Client: The target is a Streptomyces protein of peptidase inhibitor family I36, possibly just one domain of it.

Target sequence: MHDVKRRVPLLVGAALLVGGASIPAQAVDTAPHTVRVAKGQGKEACSWGVVCLYENADRNNGANAPMLLTNQNIPRLGKYAFDNKAGSVCNHTTRPVRVYERAGYKGPSETVKPAGCKNVRASFDDKASSLRFTS

Starting minibinder: QNLFASASSRTQFRFLQRLARNNRRFRRAFSEETLEELYEEQSDSHFRAMAQMFYQEFASEEDFLEFLEEEEEQ

In silico complex, binder last:
Amino acid sequence: MHDVKRRVPLLVGAALLVGGASIPAQAVDTAPHTVRVAKGQGKEACSWGVVCLYENADRNNGANAPMLLTNQNIPRLGKYAFDNKAGSVCNHTTRPVRVYERAGYKGPSETVKPAGCKNVRASFDDKASSLRFTS
Amino acid sequence: QNLFASASSRTQFRFLQRLARNNRRFRRAFSEETLEELYEEQSDSHFRAMAQMFYQEFASEEDFLEFLEEEEEQ
């Protein structure tokens, strides 16, 4: 018995429309491109498949607060009004992510391992301006 | 939908533990200890999403079938 359900595009498409992406790319199970800002708190607000930048330390554990979710490289966080805001990061992907102090993947950086969450170091707090997946 | 996705989260967790012990690429991502924490602290649906993502990256259905056969013998 093989996976024939991969091609029920209408049902899968409906689920992904909540995430802001259409699924008429019907032959694939790939995650759609995701870059969005929301309010959230804790690790569970960071769905698997994306990296999350939280405005506050400890993944916004004090209150529901701004966060950015992405499965894309972001050369300029300012495009999403999230420049110089990150205090903590969760990497819910299978690849390392590197967060940089300057736009264009430049300047001092922080690396976050797959499945890892961390507070950025104090000197980097509120300084992130770009990020990209490495490897 | 694949066989791994149909398994219980406990079975998915046990298989991922086997990967953490036996697969160097997987171990570079995270350790068995980290996996245990993730299993305990996440809701079932969140854990299953994680498990599916790592399964697709690091394993094959053949690996999972072999694991299931070994589990039945114990």

Where does the binder sit?

Consultant: On a patch that includes the target's Lys43, Glu44, Trp48, Thr93, Thr94, Pro114 and Ala115, mainly using its third and fourth helices and the loop between them. Every structure and change in binding here is computed, and none is measured. Each variant is compared with the baseline, the best design so far.

Client: What happens with binder swaps Phe30 to Tyr and Phe54 to Trp?

Consultant: They are predicted to be very harmful. In the baseline, Phe30 rests on target Ala115, and Phe54 on target Trp48 and Thr94. The variant has no reliable pose. Both side chains grow, so crowding is a possible cause.

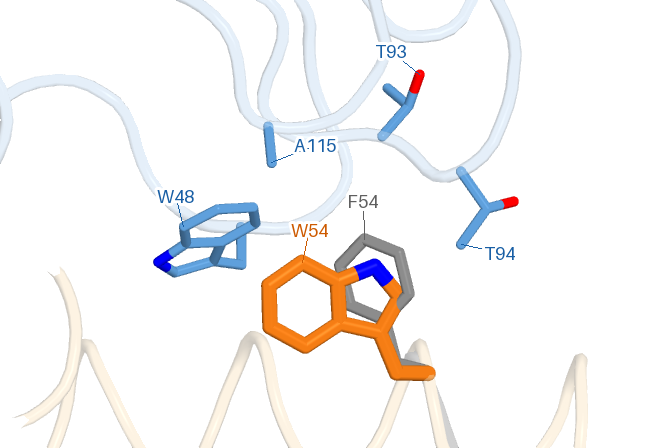
Phe54 to Trp on the baseline pose near target Trp48 and Thr94, with the old side chain gray, the new one orange and target residues blue. Dashes in these pictures mark polar contacts in a single prediction; the text counts only contacts that most of the models share.

Client: And Leu38 to Asn with Phe54 to Leu?

Consultant: That variant scores far below the baseline. Both original residues lie against target Trp48, and no convincing placement remains. A polar amide and a smaller side chain probably cover its indole ring less well.

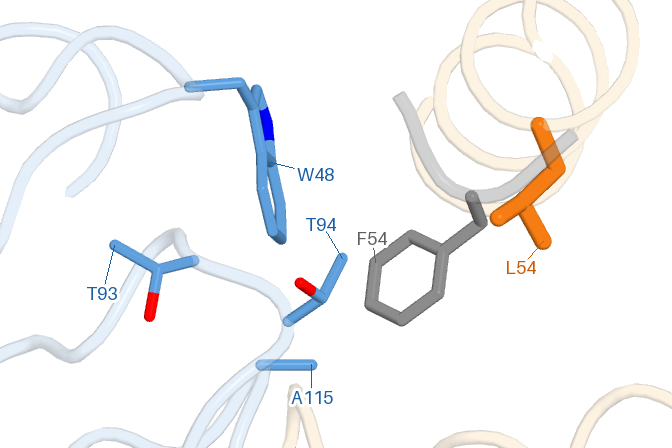
Phe54 to Leu on the baseline pose, beside target Trp48 and Thr94.

Client: How about Gln1 to Met, Met50 to Leu and Phe54 to Trp?

Consultant: Binding is predicted to weaken sharply, and the pose is uncertain. Gln1 has no lasting target contact, whereas Met50 and Phe54 both meet target Trp48, making those swaps the likelier causes.

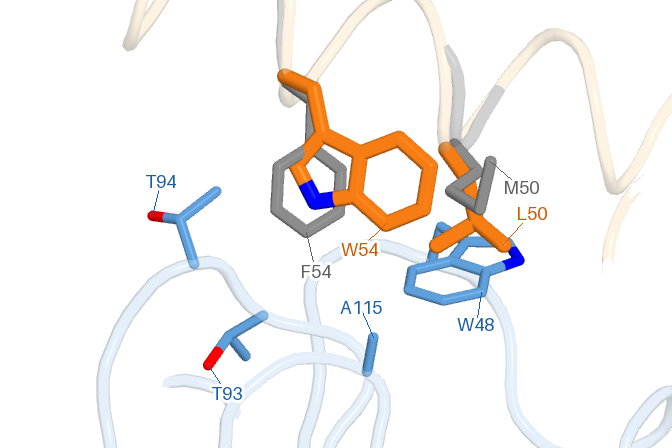
Phe54 to Trp and Met50 to Leu on the baseline pose, near target Trp48 and Thr94.

Client: Phe30 to Lys and Met53 to Leu?

Consultant: The pair underperforms badly in silico, with no dependable pose. Met53 normally stretches across target Trp48, Thr93 and Thr94, which branched leucine may not manage. Lysine also puts a charge where Phe30 meets target Ala115.

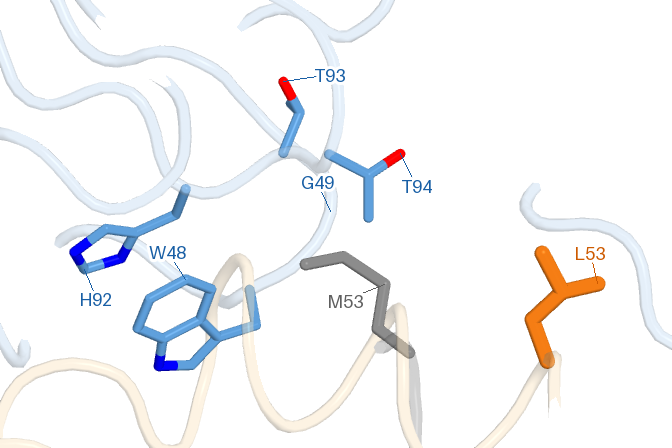
Met53 to Leu on the baseline pose, near target Trp48, Thr93 and Thr94.

Client: What about Met50 to Tyr and Phe54 to Tyr?

Consultant: The prediction is much weaker binding, without a trustworthy pose. Both positions face target Trp48, where a rigid ring replacing flexible methionine, or an added hydroxyl, may fit poorly.

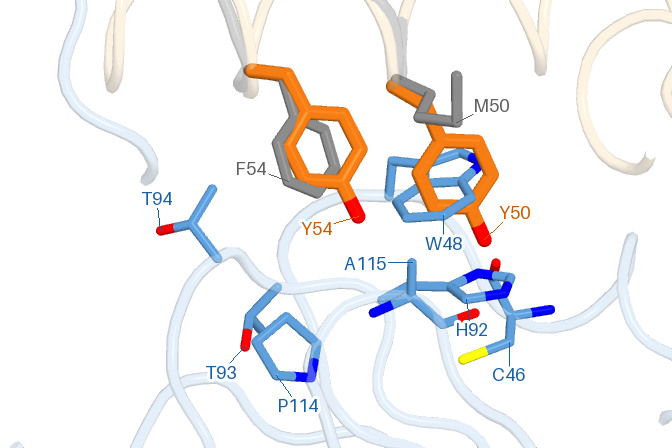
Phe54 to Tyr and Met50 to Tyr on the baseline pose, near target Trp48 and Thr94.

Client: Take Phe30 to Leu, Thr34 to Arg and Gln56 to Ala.

Consultant: This variant outperforms the baseline in silico and replaces it. Thr34 makes no stable target contact, but Arg34 hydrogen-bonds to the backbone of target Ala115, despite lying near the target's similarly charged Lys43. Leu30 only grazes Ala115, position 56 stays off the target, and binder Phe54 loses contact with target Trp48. The new bond may explain the gain, though no swap is isolated.

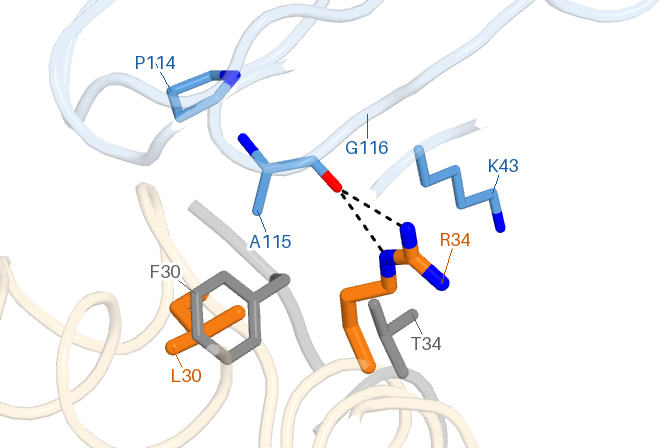
Thr34 to Arg and Phe30 to Leu, near target Lys43, Pro114 and Ala115.

Client: Ser43 to Ala and Met50 to Asp?

Consultant: Together they are predicted to be highly harmful, and the binder finds no clear placement. Ser43 hydrogen-bonds to target Glu44, partly through backbone, and alanine lacks its hydroxyl. Aspartate brings a charge to Met50's nonpolar contact with target Trp48.

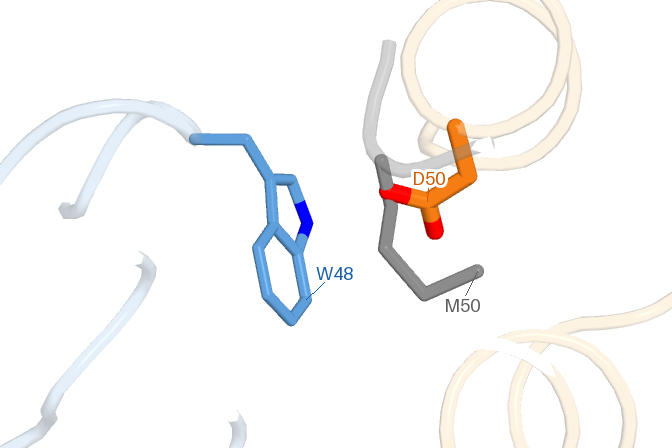
Met50 to Asp on the baseline pose, beside target Trp48.

Client: What do His46 to Tyr and Gln52 to Ala do?

Consultant: They are predicted to strengthen binding, and both carry forward. His46 touches and hydrogen-bonds to the target's Trp48 and Glu44, the latter at its backbone. In a shifted pose, Tyr46 lies against target Lys43, Trp48 and His92, hydrogen-bonding to His92. Binder Gln42 gains a hydrogen bond to Lys43, and Arg34 moves away from that charge, while Glu41 loses its salt bridge there and Leu38 leaves Trp48. Position 52 stays off the target, so the larger ring is the likelier contributor.

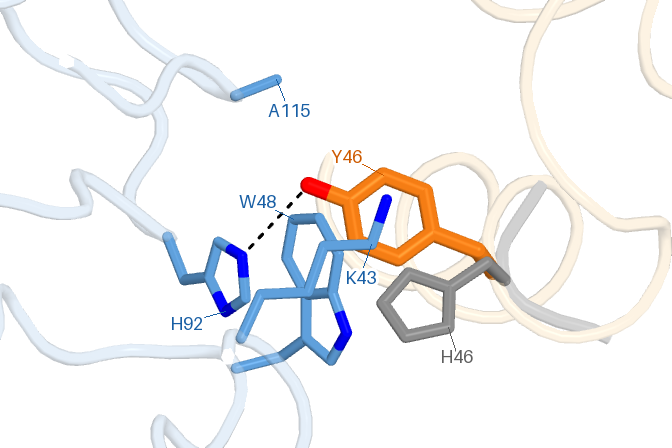
His46 to Tyr, with the old binder laid onto the new pose, near target Lys43, Trp48 and His92.

Client: And Arg34 to Lys, Met50 to Trp and Phe54 to Tyr?

Consultant: These score far below the baseline, with no credible pose. Baseline Arg34 now touches target Lys113, despite their matching charges, and hydrogen-bonds to the backbone of target Pro114 and Ala115, which lysine may not reproduce. Added bulk could also disturb Met50's fit on target Trp48, or Phe54's on target Thr94 and Ala115.

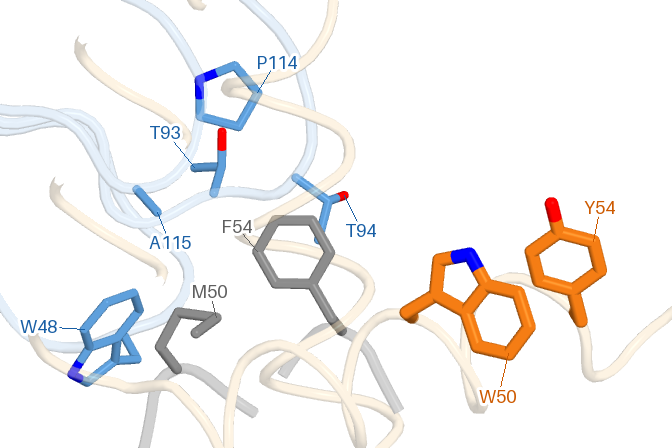
Met50 to Trp and Phe54 to Tyr on the baseline pose, near target Trp48, Thr94 and Ala115.

Client: Met50 to Leu with Phe58 to Leu?

Consultant: In silico, this underperforms by a wide margin. Met50 touches target Trp48 and Phe58 touches target Thr94, but the variant adopts a different pose where neither leucine holds a contact. Being hydrophobic is apparently not enough.

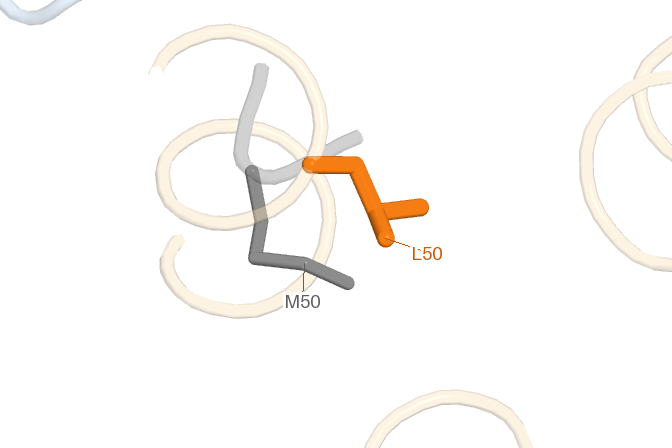
Met50 to Leu, with the old binder laid onto the new pose and no target residue close enough to draw.

Client: How do Arg34 to Ser, Met50 to Phe and Met53 to Gln fare?

Consultant: They are predicted to weaken binding greatly, leaving the pose unresolved. Serine is probably too short for Arg34's bonds to the target backbone. Phenylalanine changes the shape facing target Trp48, and glutamine adds polarity where Met53 spans target Trp48, His92, Thr93 and Thr94.

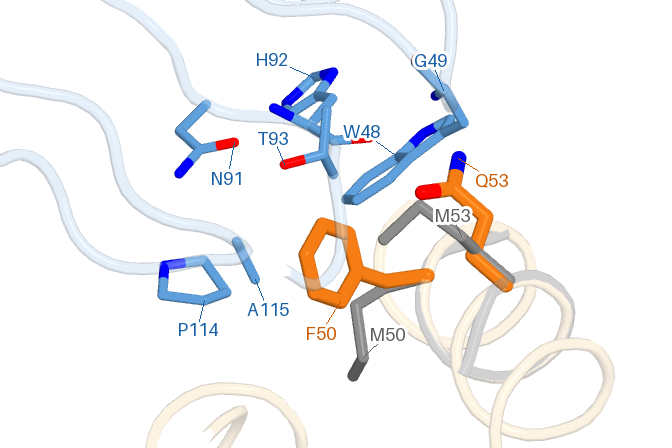
Met53 to Gln and Met50 to Phe on the baseline pose, near target Trp48, His92 and Thr93.

Client: Phe54 to Ser and Glu57 to Thr?

Consultant: A large loss of binding is predicted, with no reliable placement. Both original residues lean on target Thr94, and Phe54 also on target Ala115. Shorter side chains plausibly leave that surface uncovered.

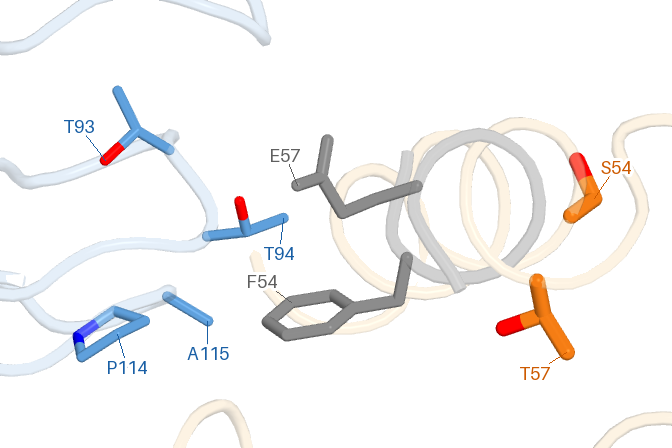
Phe54 to Ser and Glu57 to Thr on the baseline pose, near target Thr94 and Ala115.

Client: What about Gln17 to Arg and Tyr46 to Phe?

Consultant: The variant scores above the baseline and takes its place. Phe46 gives up tyrosine's hydrogen bond to target His92, but keeps touching target Lys43, Trp48 and His92 and adds Glu44 and Ser47. As the pose shifts, binder Ala29 regains target Pro114, Leu38 regains Trp48, and Glu41 restores its salt bridge to Lys43. Binder Gln42's bond to Lys43 and Ala49's contact with Trp48 disappear. Position 17 stays off the target, so I infer that the ring settles better without its hydroxyl.

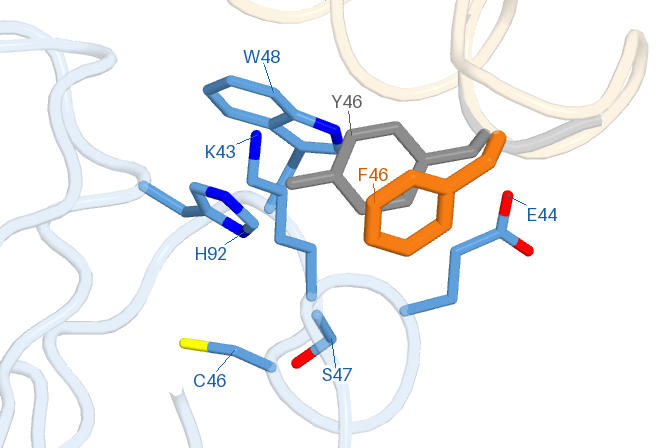
Tyr46 to Phe, with the old binder laid onto the new pose, near target Lys43, Glu44, Ser47, Trp48 and His92.

Client: Phe46 to Gln and Ser60 to Leu?

Consultant: That combination is predicted to be very harmful. Gln46 merely brushes target Glu44 and Trp48, where the ring had broad contact. The pose shifts, binder Ser43 loses its bonds to Glu44, and Phe58 leaves target Thr94. Position 60 makes no lasting contact either way, which points to the missing ring.

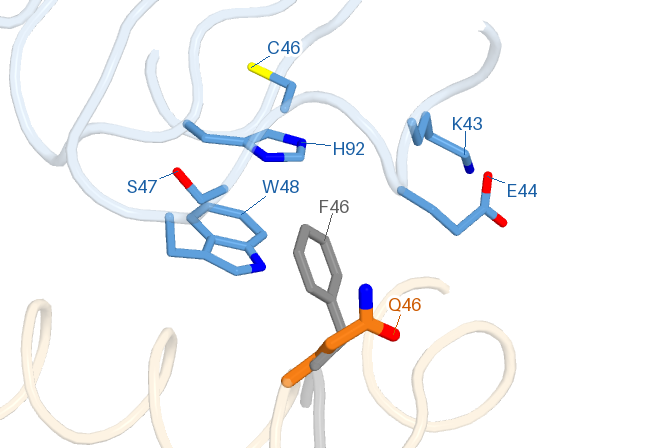
Phe46 to Gln, near target Lys43, Glu44, Trp48 and His92.

Client: And Ser45 to Arg with Met53 to Val?

Consultant: It underperforms severely in silico and lacks a dependable pose. Ser45 has no regular target contact, while valine is probably too short to follow Met53 across target Trp48, Thr93 and Thr94.

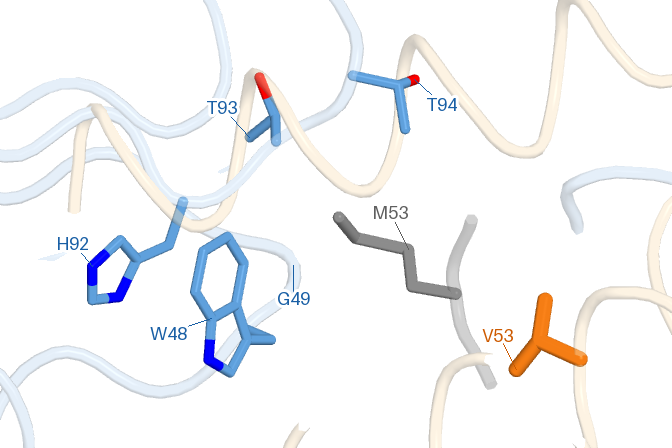
Met53 to Val on the baseline pose, near target Trp48, Thr93 and Thr94.

Client: Met53 to Val with Phe67 to His?

Consultant: This also scores far below the baseline, its pose uncertain. Phe67, in the fifth helix, is off the interface, so suspicion falls on the shared valine, although histidine could unsettle the binder's fold.

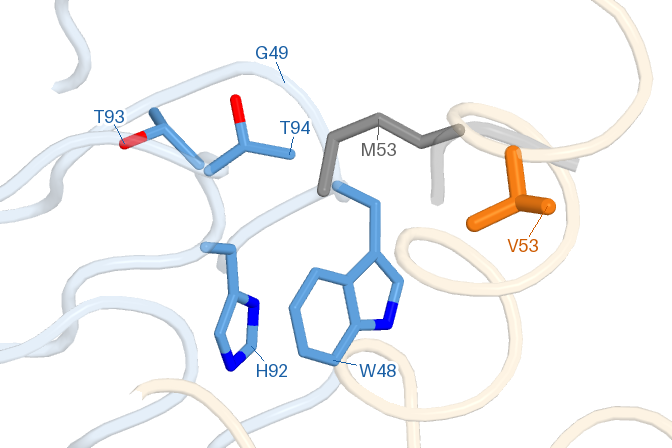
Met53 to Val on the baseline pose, beside target Trp48, His92 and Thr94.

Client: Gln42 to Leu with Met53 to Val?

Consultant: Predicted binding weakens drastically, and no clear pose emerges. Besides shortening position 53, this removes the amide of Gln42, a loop residue that touches and hydrogen-bonds to target Trp48. Either swap could contribute.

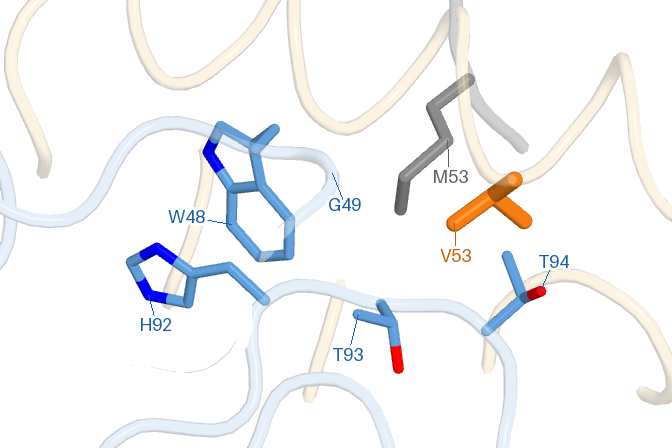
Met53 to Val on the baseline pose, facing target Trp48, Thr93 and Thr94.

Client: Which design comes out best overall?

Consultant: The one carrying Gln17 to Arg, Phe30 to Leu, Thr34 to Arg, His46 to Phe, Gln52 to Ala and Gln56 to Ala. It scores far above the start, and its interface is predicted with confidence.

Its sequence: QNLFASASSRTQFRFLRRLARNNRRFRRALSEERLEELYEEQSDSFFRAMAAMFYAEFASEEDFLEFLEEEEEQ

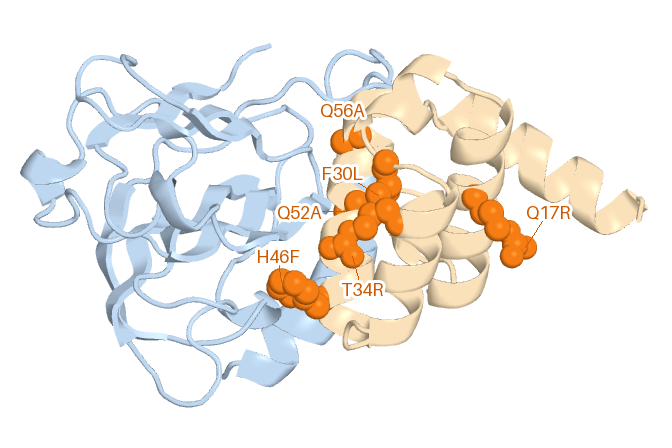
The whole final complex, with the target pale blue, the binder pale orange and side chains that differ from the start as orange spheres.

Client: So what does this target want from a binder?

Consultant: The predictions favor surrounding target Trp48 with binder Leu38, Gln42, Phe46, Met50 and Met53. Position 46 appears to need a ring, preferably phenylalanine, and positions 50 and 53 flexible, unbranched methionines. Binder Phe54, Glu57 and Phe58 cover target Thr94. Favored polar contacts include binder Arg34 with the backbone of target Ala115, Glu41 with target Lys43, and Ser43 with target Glu44.

Since swaps always come in groups, individual preferences are inferences. Still, every variant replacing Met50, Met53 or Phe54 scores far lower, whether the newcomer is larger, smaller or more polar. The predictions argue against those swaps, and against giving up the ring at position 46.